Mutating an antibody Fv against a DUF2188 domain-containing protein

The target was a DUF2188 domain-containing protein from unclassified Okeania: MSDPNYIKKQAIRMQSAQHPKAKEDAGWRILSNADEPGLSDDGTLTQKQMQKAESIAREALKDA

The starting Fv, numbered sequentially along each chain, was: VH: EVQLVQSGAEVKKPGESLKISCKGSGYTSYRLLFGWVRQMPGKGLEWMGIIYFSDSDTRYSPSFQGQVTISADKSITTAYLQWSSLKASDTAMYYCARVVELGSFYLDYWGQGTLVTVSS VL: DIVMTQTPLSSPVTLGQPASISCRSSQSLVSKSGNNYLSWLQQRPGQPPRLLIYKASNRFSGVPDRFSGSGAGTDFTLKISRVEAEDVGVYYCMQSIQGTPTFGGGTKVEIK

The two are predicted to dock like this:
Amino acid sequence: MSDPNYIKKQAIRMQSAQHPKAKEDAGWRILSNADEPGLSDDGTLTQKQMQKAESIAREALKDA
Amino acid sequence: EVQLVQSGAEVKKPGESLKISCKGSGYTSYRLLFGWVRQMPGKGLEWMGIIYFSDSDTRYSPSFQGQVTISADKSITTAYLQWSSLKASDTAMYYCARVVELGSFYLDYWGQGTLVTVSS
Amino acid sequence: DIVMTQTPLSSPVTLGQPASISCRSSQSLVSKSGNNYLSWLQQRPGQPPRLLIYKASNRFSGVPDRFSGSGAGTDFTLKISRVEAEDVGVYYCMQSIQGTPTFGGGTKVEIK
């Protein structure tokens, strides 16, 4: 479900994540809400997917 | 098997508070998400919002933002829907449902509903 | 918000005959990954809704094969090949492509 405000919320969560699994979960939600293909149903991300999620998060946080 | 069991029917007066519950049981995934849906008497279905059990994160429909509180207790797999001050217009059936968010977004298992009646 | 329009509002059907329910959305429900974010729900009298179809055409577990979903983009159809007495109820489509999920107004199926 696409929601730019939710992507921004998860970007903030990703940047403040205390545990690697929480950071990965935020990344997964970002990719899902950006409608990125190839997501695993077990919630894990490949390295490329994690890098993509981080890139989207950086763009979402630039606005002001 | 997955089951969602909701708390019993409520009869309340305007201005009173209320908290209803939805308990999940059976086989559940690590990504547990519950949604709340309102059905006013004789009307269709309205999306209220969703909660992620892992971190209690919520997403509200704009129509319900600030009108209700969605919360959860992960330790007992229970979601809550709460009003601080009920209105007669809150009279409705309230359903919880499990949300599947994987390459789609759909509501696969539903609770039995909680009827809330608000009248003087 | 995406407006979901269902037709007909009421569908009286002779037992054993087919029924067809239309759902149209004000915007495309196709995601970048090619999935249609459209579900069909059944609500029998006095019961909670239950899922019939997800992703426009995928039948949910335990749903009889007389139920089928089709369509893409903005036009979707639910068909019941041979209506049975237990199929009486209200059918809803739901979009979940963006923001706030929205439902169609419902189609009542009844035996005439």
């Amino acid at each position: 479900m696409s929601d730019p405000n939710y992507i921004k919320k998860q970007a903030i969560r990703m940047q403040s994540a205390q545990h690697p699994k929480a950071k990965e979960d935020a990344g997964w939600r970002i990719l899902s809400n950006a409608d990125e293909p190839g997501l695993s149903d077990d919630g894990t991300l490949t390295q490329k997917q994690m890098q993509k999620a981080e890139s989207i998060a950086r763009e979402a946080l630039k606005d002001a | 098997e997955v089951q969602l069991v909701q708390s019993g029917a409520e009869v309340k007066k305007p201005g009173e508070s209320l908290k209803i519950s939805c308990k999940g049981s059976g086989y559940t995934s690590y990504r547990l998400l519950f949604g709340w849906v309102r059905q006013m008497p004789g009307k269709g279905l309205e999306w209220m919002g969703i909660i992620y059990f892992s971190d209690s994160d919520t997403r509200y429909s704009p129509s319900f933002q600030g009108q209700v509180t969605i919360s959860a207790d992960k330790s007992i797999t229970t979601a809550y829907l709460q009003w601080s001050s009920l209105k007669a217009s809150d009279t409705a059936m309230y359903y919880c449902a499990r949300v599947v968010e994987l390459g789609s977004f759909y509501l696969d298992y539903w609770g039995q509903g909680t009827l809330v009646t608000v009248s003087s | 918000d995406i407006v979901m329009t269902q037709t007909p509002l009421s569908s009286p059907v002779t037992l054993g005959q087919p029924a067809s329910i239309s759902c149209r959305s004000s915007q495309s429900l196709v995601s970048k990954s090619g999935n249609n974010y459209l579900s069909w729900l059944q609500q029998r009298p006095g019961q909670p809704p239950r899922l019939l179809i997800y992703k426009a055409s995928n039948r949910f577990s335990g749903v009889p094969d007389r139920f089928s979903g089709s369509g893409a983009g903005t036009d979707f159809t639910l068909k019941i090949s041979r209506v049975e007495a237990e199929d009486v109820g209200v059918y809803y489509c739901m979009q979940s492509i963006q923001g706030t999920p929205t439902f169609g107004g419902g189609t009542k199926v009844e035996i005439k």

All structures and outcomes here were computed predictions, not measurements from an assay.

The first design combined heavy p.Tyr30Arg, light p.Tyr37His and light p.Gly99Phe. Predicted affinity rose sharply over the start, which had no reliable binding pose, and this became the running best. In CDR-L3, light Phe99 lay against target Met1 and Asp3 and formed a backbone hydrogen bond with target Ser2. Light His37 only grazed target Asp35, and heavy Arg30 had no consistent partner. This design alone could not apportion the credit.

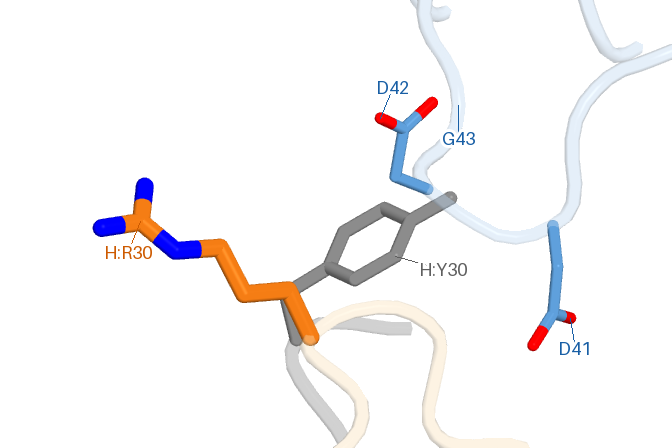
Heavy p.Tyr30Arg, with the old side chain in gray, the new one in orange and target Asp41, Asp42 and Gly43 in blue. The close-ups each come from a single predicted structure, whose polar contacts are dashed; the text follows the consensus of the predictions, so the two can differ.

Within CDR-L3, light p.Ile97Thr increased predicted affinity and was kept. Both residues made the same backbone hydrogen bond with target Ser2, so the contacts did not explain the advantage of the smaller, more polar threonine.

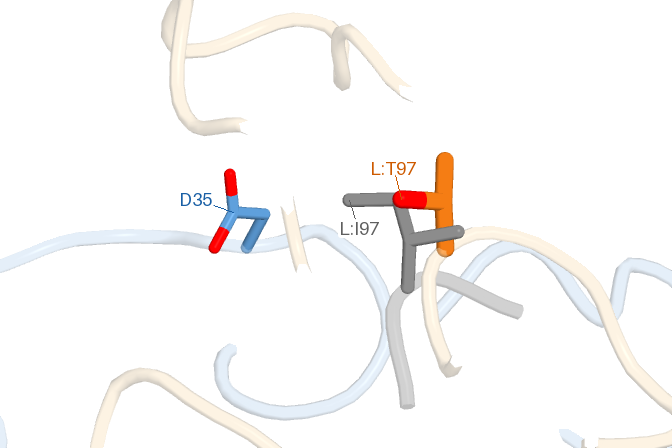
Light p.Ile97Thr, shown with target Asp35.

For heavy p.Asp108Ala, in CDR-H3, the predicted outcome was a loss of affinity, and the running best stood. Neither side chain steadily touched the target. Elsewhere, heavy Arg30 gained a salt bridge with target Glu24 while heavy Leu102 left target Asp41, mixed changes that gave no clear explanation.

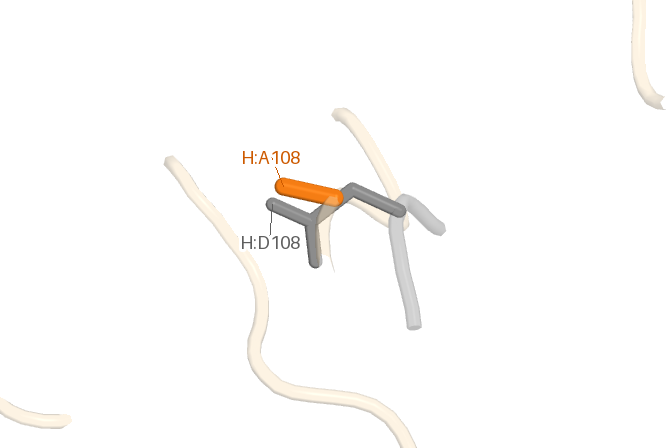
Heavy p.Asp108Ala, with no target residue near enough to draw.

For the variant with heavy p.Arg31Phe, heavy p.Asp57Leu and light p.His37Tyr, predicted affinity fell steeply and no reliable pose remained. Heavy Arg31 had formed a salt bridge with target Asp25, heavy Asp57 had paired with target Lys9 and Arg29, and light His37 had hydrogen-bonded to target Asp35. Hydrophobic side chains cannot replace salt bridges, a plausible cause, although no single mutation could be blamed. All three were dropped.

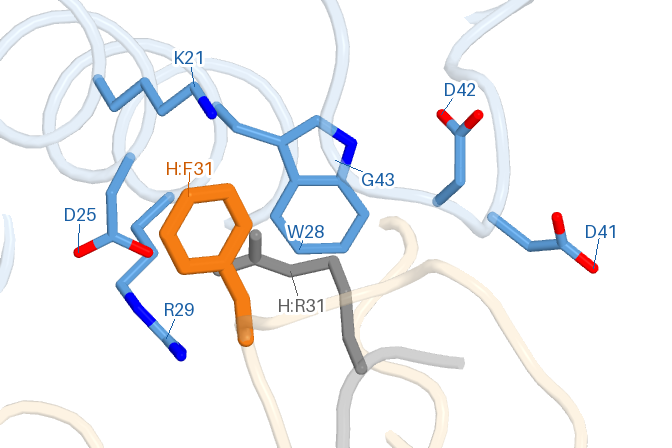
Heavy p.Arg31Phe among target residues including Asp25, Trp28, Arg29 and Gly43.

Within CDR-H2, heavy p.Asp55Ser greatly decreased predicted affinity and was rejected. The aspartate had bridged target Arg13 and Arg29, and without it the Fv could not be placed with confidence. Serine is polar but uncharged, which suggested that attraction to the two arginines outweighed any repulsion from nearby target Asp25.

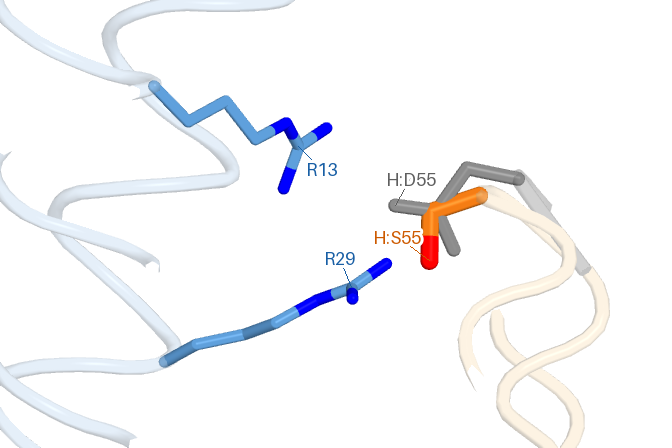
Heavy p.Asp55Ser laid onto the earlier pose, with target Arg13 and Arg29.

Heavy p.Arg30Tyr, heavy p.Asp55Asn and light p.His37Tyr came next. The predicted outcome was a large loss of affinity, with no dependable pose, and none was kept. Asparagine has the shape of aspartate without its charge, so the result fitted a need for an acid at heavy position 55. However, the design also replaced heavy Arg30, then salt-bridged to target Asp41, and light His37, a partner of target Asp35.

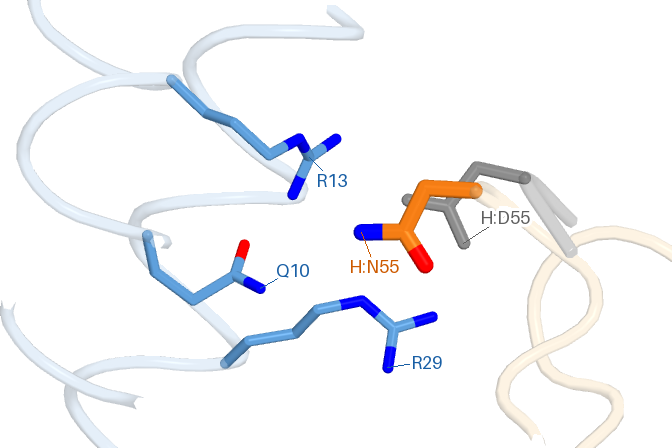
Heavy p.Asp55Asn with target Gln10, Arg13 and Arg29.

For the reversion light p.Phe99Gly, predicted affinity fell far below the running best, and the pose became uncertain. Glycine left nothing to rest against target Met1 and Asp3, and its flexibility may have loosened the backbone bond to target Ser2. This isolated one mutation of the first design as important, and light Phe99 stayed.

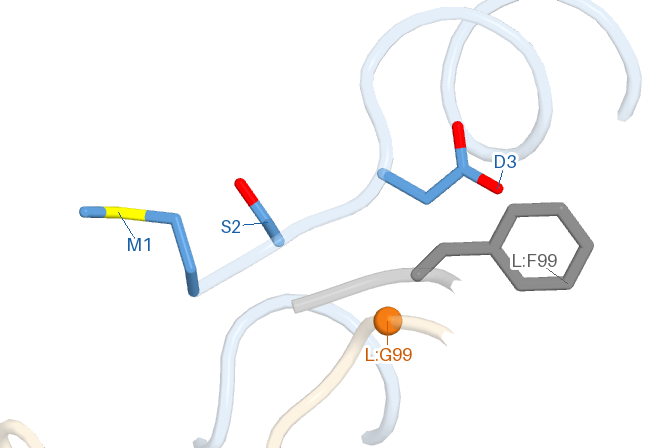
Light p.Phe99Gly with target Met1, Ser2 and Asp3.

At the same position, light p.Phe99Asp greatly decreased predicted affinity and was discarded. No convincing pose emerged. Aspartate probably offered target Met1 too little nonpolar surface, and would have brought a like charge toward target Asp3.

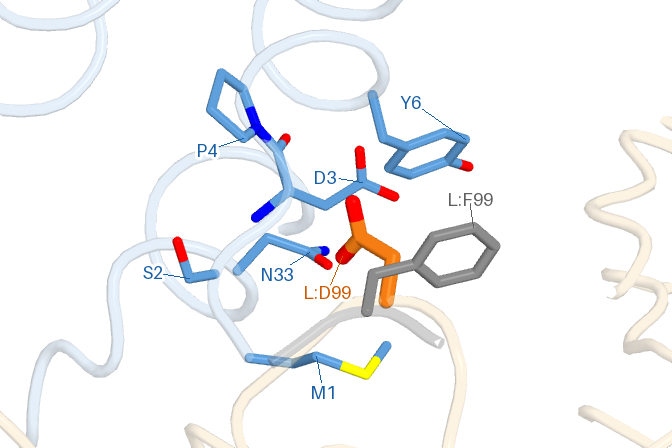
Light p.Phe99Asp laid onto the earlier pose, with target residues including Met1, Ser2 and Asp3.

For heavy p.Arg30Asn with light p.Ser96Ile, the predicted outcome was a loss of affinity, and neither was retained. Light Ile96 packed against target Met1, which serine had only brushed, but heavy Asn30 gave up the salt bridge to target Asp41. Light Ser33 and His37 also lost their hydrogen bonds to target Asp35. The added packing apparently did not repay these polar losses.

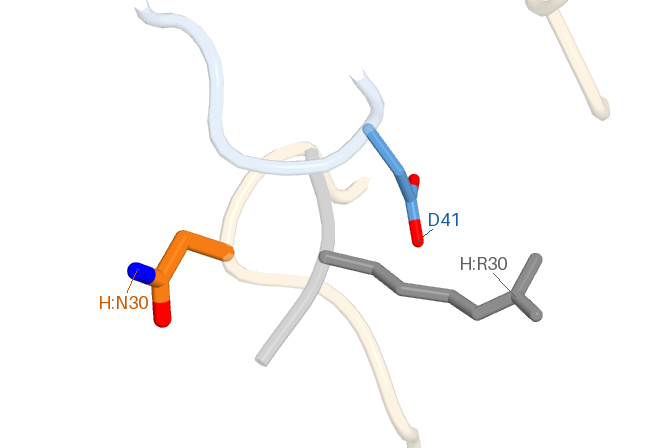
Heavy p.Arg30Asn with target Asp41.

For the light p.Phe99Arg variant, predicted affinity fell sharply, again without a reliable pose. Arginine might have paired with target Asp3, yet it fared like glycine and aspartate. The three results suggested that the target's N-terminus favored a nonpolar ring over either charge, and phenylalanine remained.

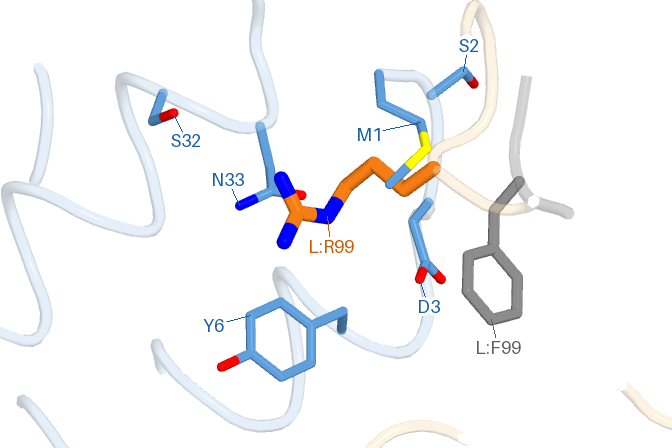
Light p.Phe99Arg laid onto the earlier pose, with target residues including Met1, Asp3 and Tyr6.

Within CDR-H3, heavy p.Glu101Phe and p.Asp108Ala together increased predicted affinity, and both were carried forward. Heavy Glu101 had touched target Trp28 and Ser32 and hydrogen-bonded to target Asn33. Phenylalanine lost that bond but kept the packing and extended it to target Leu39, while heavy Phe105 also met target Trp28. Heavy Ala108 still had no steady partner and had been unfavorable alone, so the gain pointed to heavy Phe101, whose ring probably suited this hydrophobic patch.

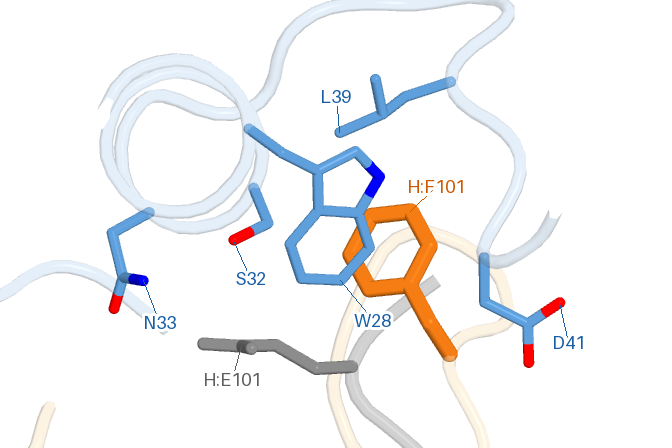
Heavy p.Glu101Phe with target Trp28, Ser32, Asn33, Leu39 and Asp41.

For heavy p.Ser104Gly, the predicted outcome was a gain of affinity, giving a new running best. A hydrogen bond to the backbone of target Met1 disappeared, and glycine made no lasting contact. However, heavy Phe105 reached target Asn33, and heavy Arg31 gained a backbone bond with target Asp41. Glycine may have let CDR-H3 settle more comfortably.

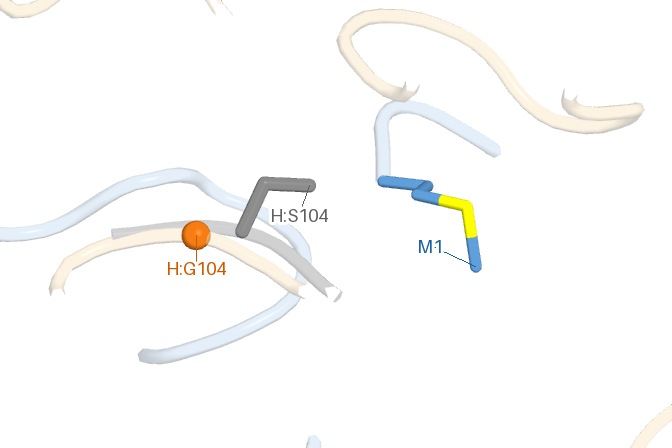
Heavy p.Ser104Gly with target Met1.

For the CDR-H2 variant heavy p.Arg59Asp, predicted affinity fell steeply, so arginine stayed. It had formed a salt bridge with target Asp3 and a hydrogen bond with target Asn33. Aspartate kept the packing against target Tyr6 but paired with target Lys9 instead, and heavy Asp57 lost its hydrogen bond to target Tyr6. The new salt bridge seemed a poor substitute for a network linking two parts of the target.

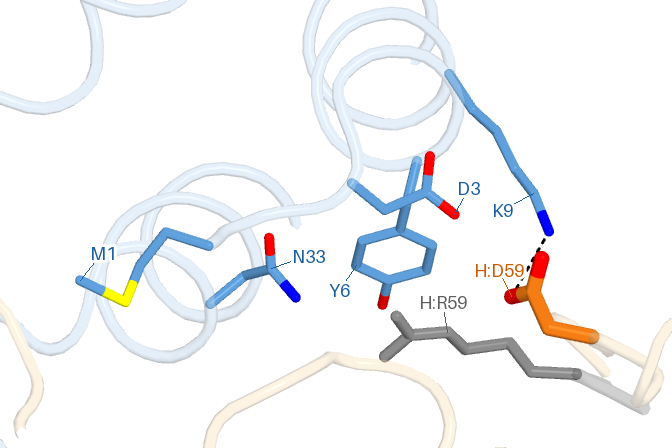
Heavy p.Arg59Asp with target Met1, Asp3, Tyr6, Lys9 and Asn33.

In the same loop, heavy p.Tyr52Arg did not appreciably alter predicted affinity and was not adopted. Both side chains lay against target Arg29. The new like charge was tolerated, perhaps because heavy Asp55 and Asp57 offset it.

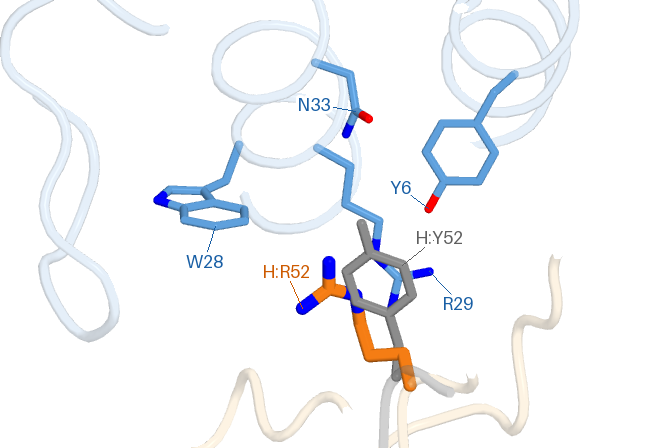
Heavy p.Tyr52Arg with target Tyr6, Trp28, Arg29 and Asn33.

For heavy p.Arg30Lys with light p.Ser96Gly, the predicted outcome was a large loss of affinity, and both were dropped. Lysine preserved the salt bridge that arginine by now made with target Glu24, but not its hydrogen bonds to target Gly43 and Thr44. Glycine lost serine's contact with target Met1, and heavy Phe105 came away from target Met1, Trp28 and Ser32. Either mutation could have caused this wider disturbance.

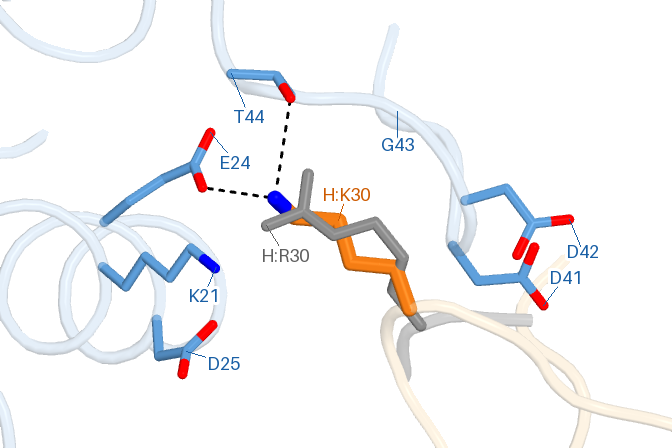
Heavy p.Arg30Lys among target residues including Lys21, Glu24, Gly43 and Thr44.

For the variant with heavy p.Ser54Gln, p.Asp57Tyr and p.Arg59Phe, predicted affinity fell sharply, and the running best stood. Heavy Gln54 merely touched target Arg29, where serine had made a hydrogen bond. Heavy Tyr57 hydrogen-bonded to target Asp3 but forfeited salt bridges with target Lys9, Arg13 and Arg29, and heavy Phe59 held none of arginine's contacts. Lost charge pairing was the likely cause, though the mutations were not separated.

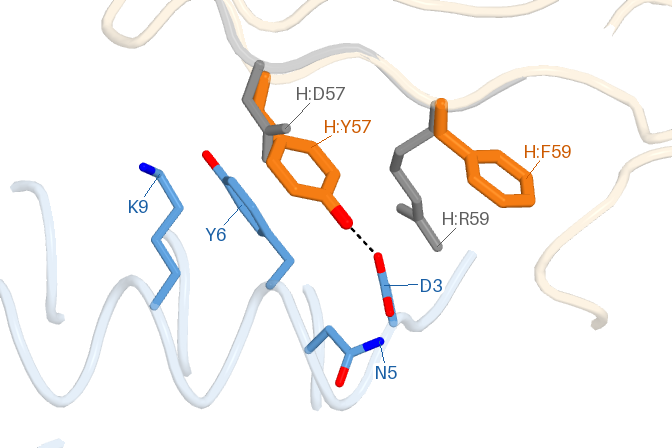
Heavy p.Asp57Tyr and p.Arg59Phe, with the old binder laid onto the new pose beside target Asp3, Asn5, Tyr6 and Lys9.

Together, heavy p.Tyr52Trp and p.Phe101Tyr left predicted affinity about level and were not kept. Both rings preserved the earlier packing. Heavy Trp52 added a hydrogen bond to target Tyr6 and contact with target Trp28, and heavy Tyr101 reached target Asp41. Meanwhile, heavy Arg31 lost contacts with target Asp41 and heavy Phe105 left target Asn33, so gains and losses may have cancelled.

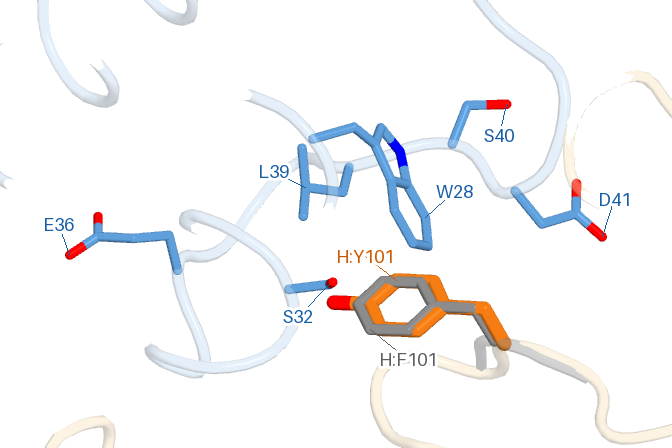
Heavy p.Phe101Tyr among target residues including Trp28, Ser32, Leu39 and Asp41.

The best design overall carried heavy p.Tyr30Arg, p.Glu101Phe, p.Ser104Gly and p.Asp108Ala with light p.Tyr37His, p.Ile97Thr and p.Gly99Phe. It had a confidently modelled interface and far higher predicted affinity than the start.

Its sequence was: VH: EVQLVQSGAEVKKPGESLKISCKGSGYTSRRLLFGWVRQMPGKGLEWMGIIYFSDSDTRYSPSFQGQVTISADKSITTAYLQWSSLKASDTAMYYCARVVFLGGFYLAYWGQGTLVTVSS VL: DIVMTQTPLSSPVTLGQPASISCRSSQSLVSKSGNNHLSWLQQRPGQPPRLLIYKASNRFSGVPDRFSGSGAGTDFTLKISRVEAEDVGVYYCMQSTQFTPTFGGGTKVEIK

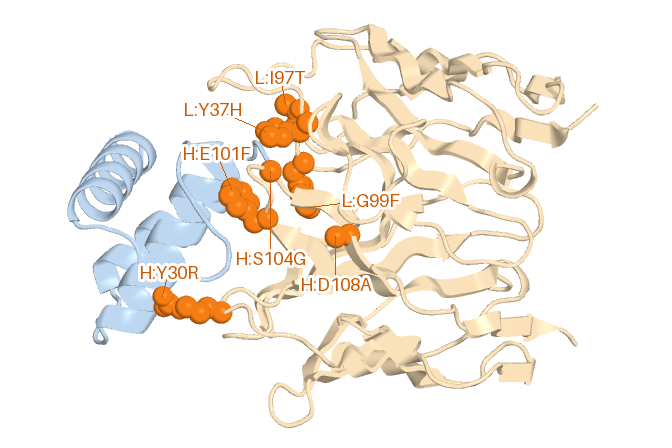
The final complex, with the target in pale blue, the binder in pale orange and side chains that differ from the start as orange spheres.

The predictions favored a binder that matched the target's charges. In CDR-H2, this meant acids at heavy positions 55 and 57 facing the basic cluster of target Lys9, Arg13 and Arg29, and arginine at heavy 59 for target Asp3 and Asn33. In CDR-H1, heavy Arg30 and Arg31 paired with target Glu24 and Asp25, while in CDR-L1 the polar light Ser31, Ser33 and His37 bonded to target Asp35. Of these positions, only heavy 55 and 59 were tested singly.

The predictions also favored aromatic packing: light Phe99 at the target's N-terminus, a ring at heavy 101 against target Trp28 and Leu39, and the unvaried heavy Phe105 against target Met1 and Trp28. Glycine at heavy 104 and threonine at light 97 were preferred for less evident reasons, and heavy 52 tolerated other large side chains. The changes to avoid were neutralizing heavy Asp55, reversing the charge of heavy Arg59, replacing light Phe99 with glycine or a charged residue, and trading several salt bridges for hydrophobic bulk.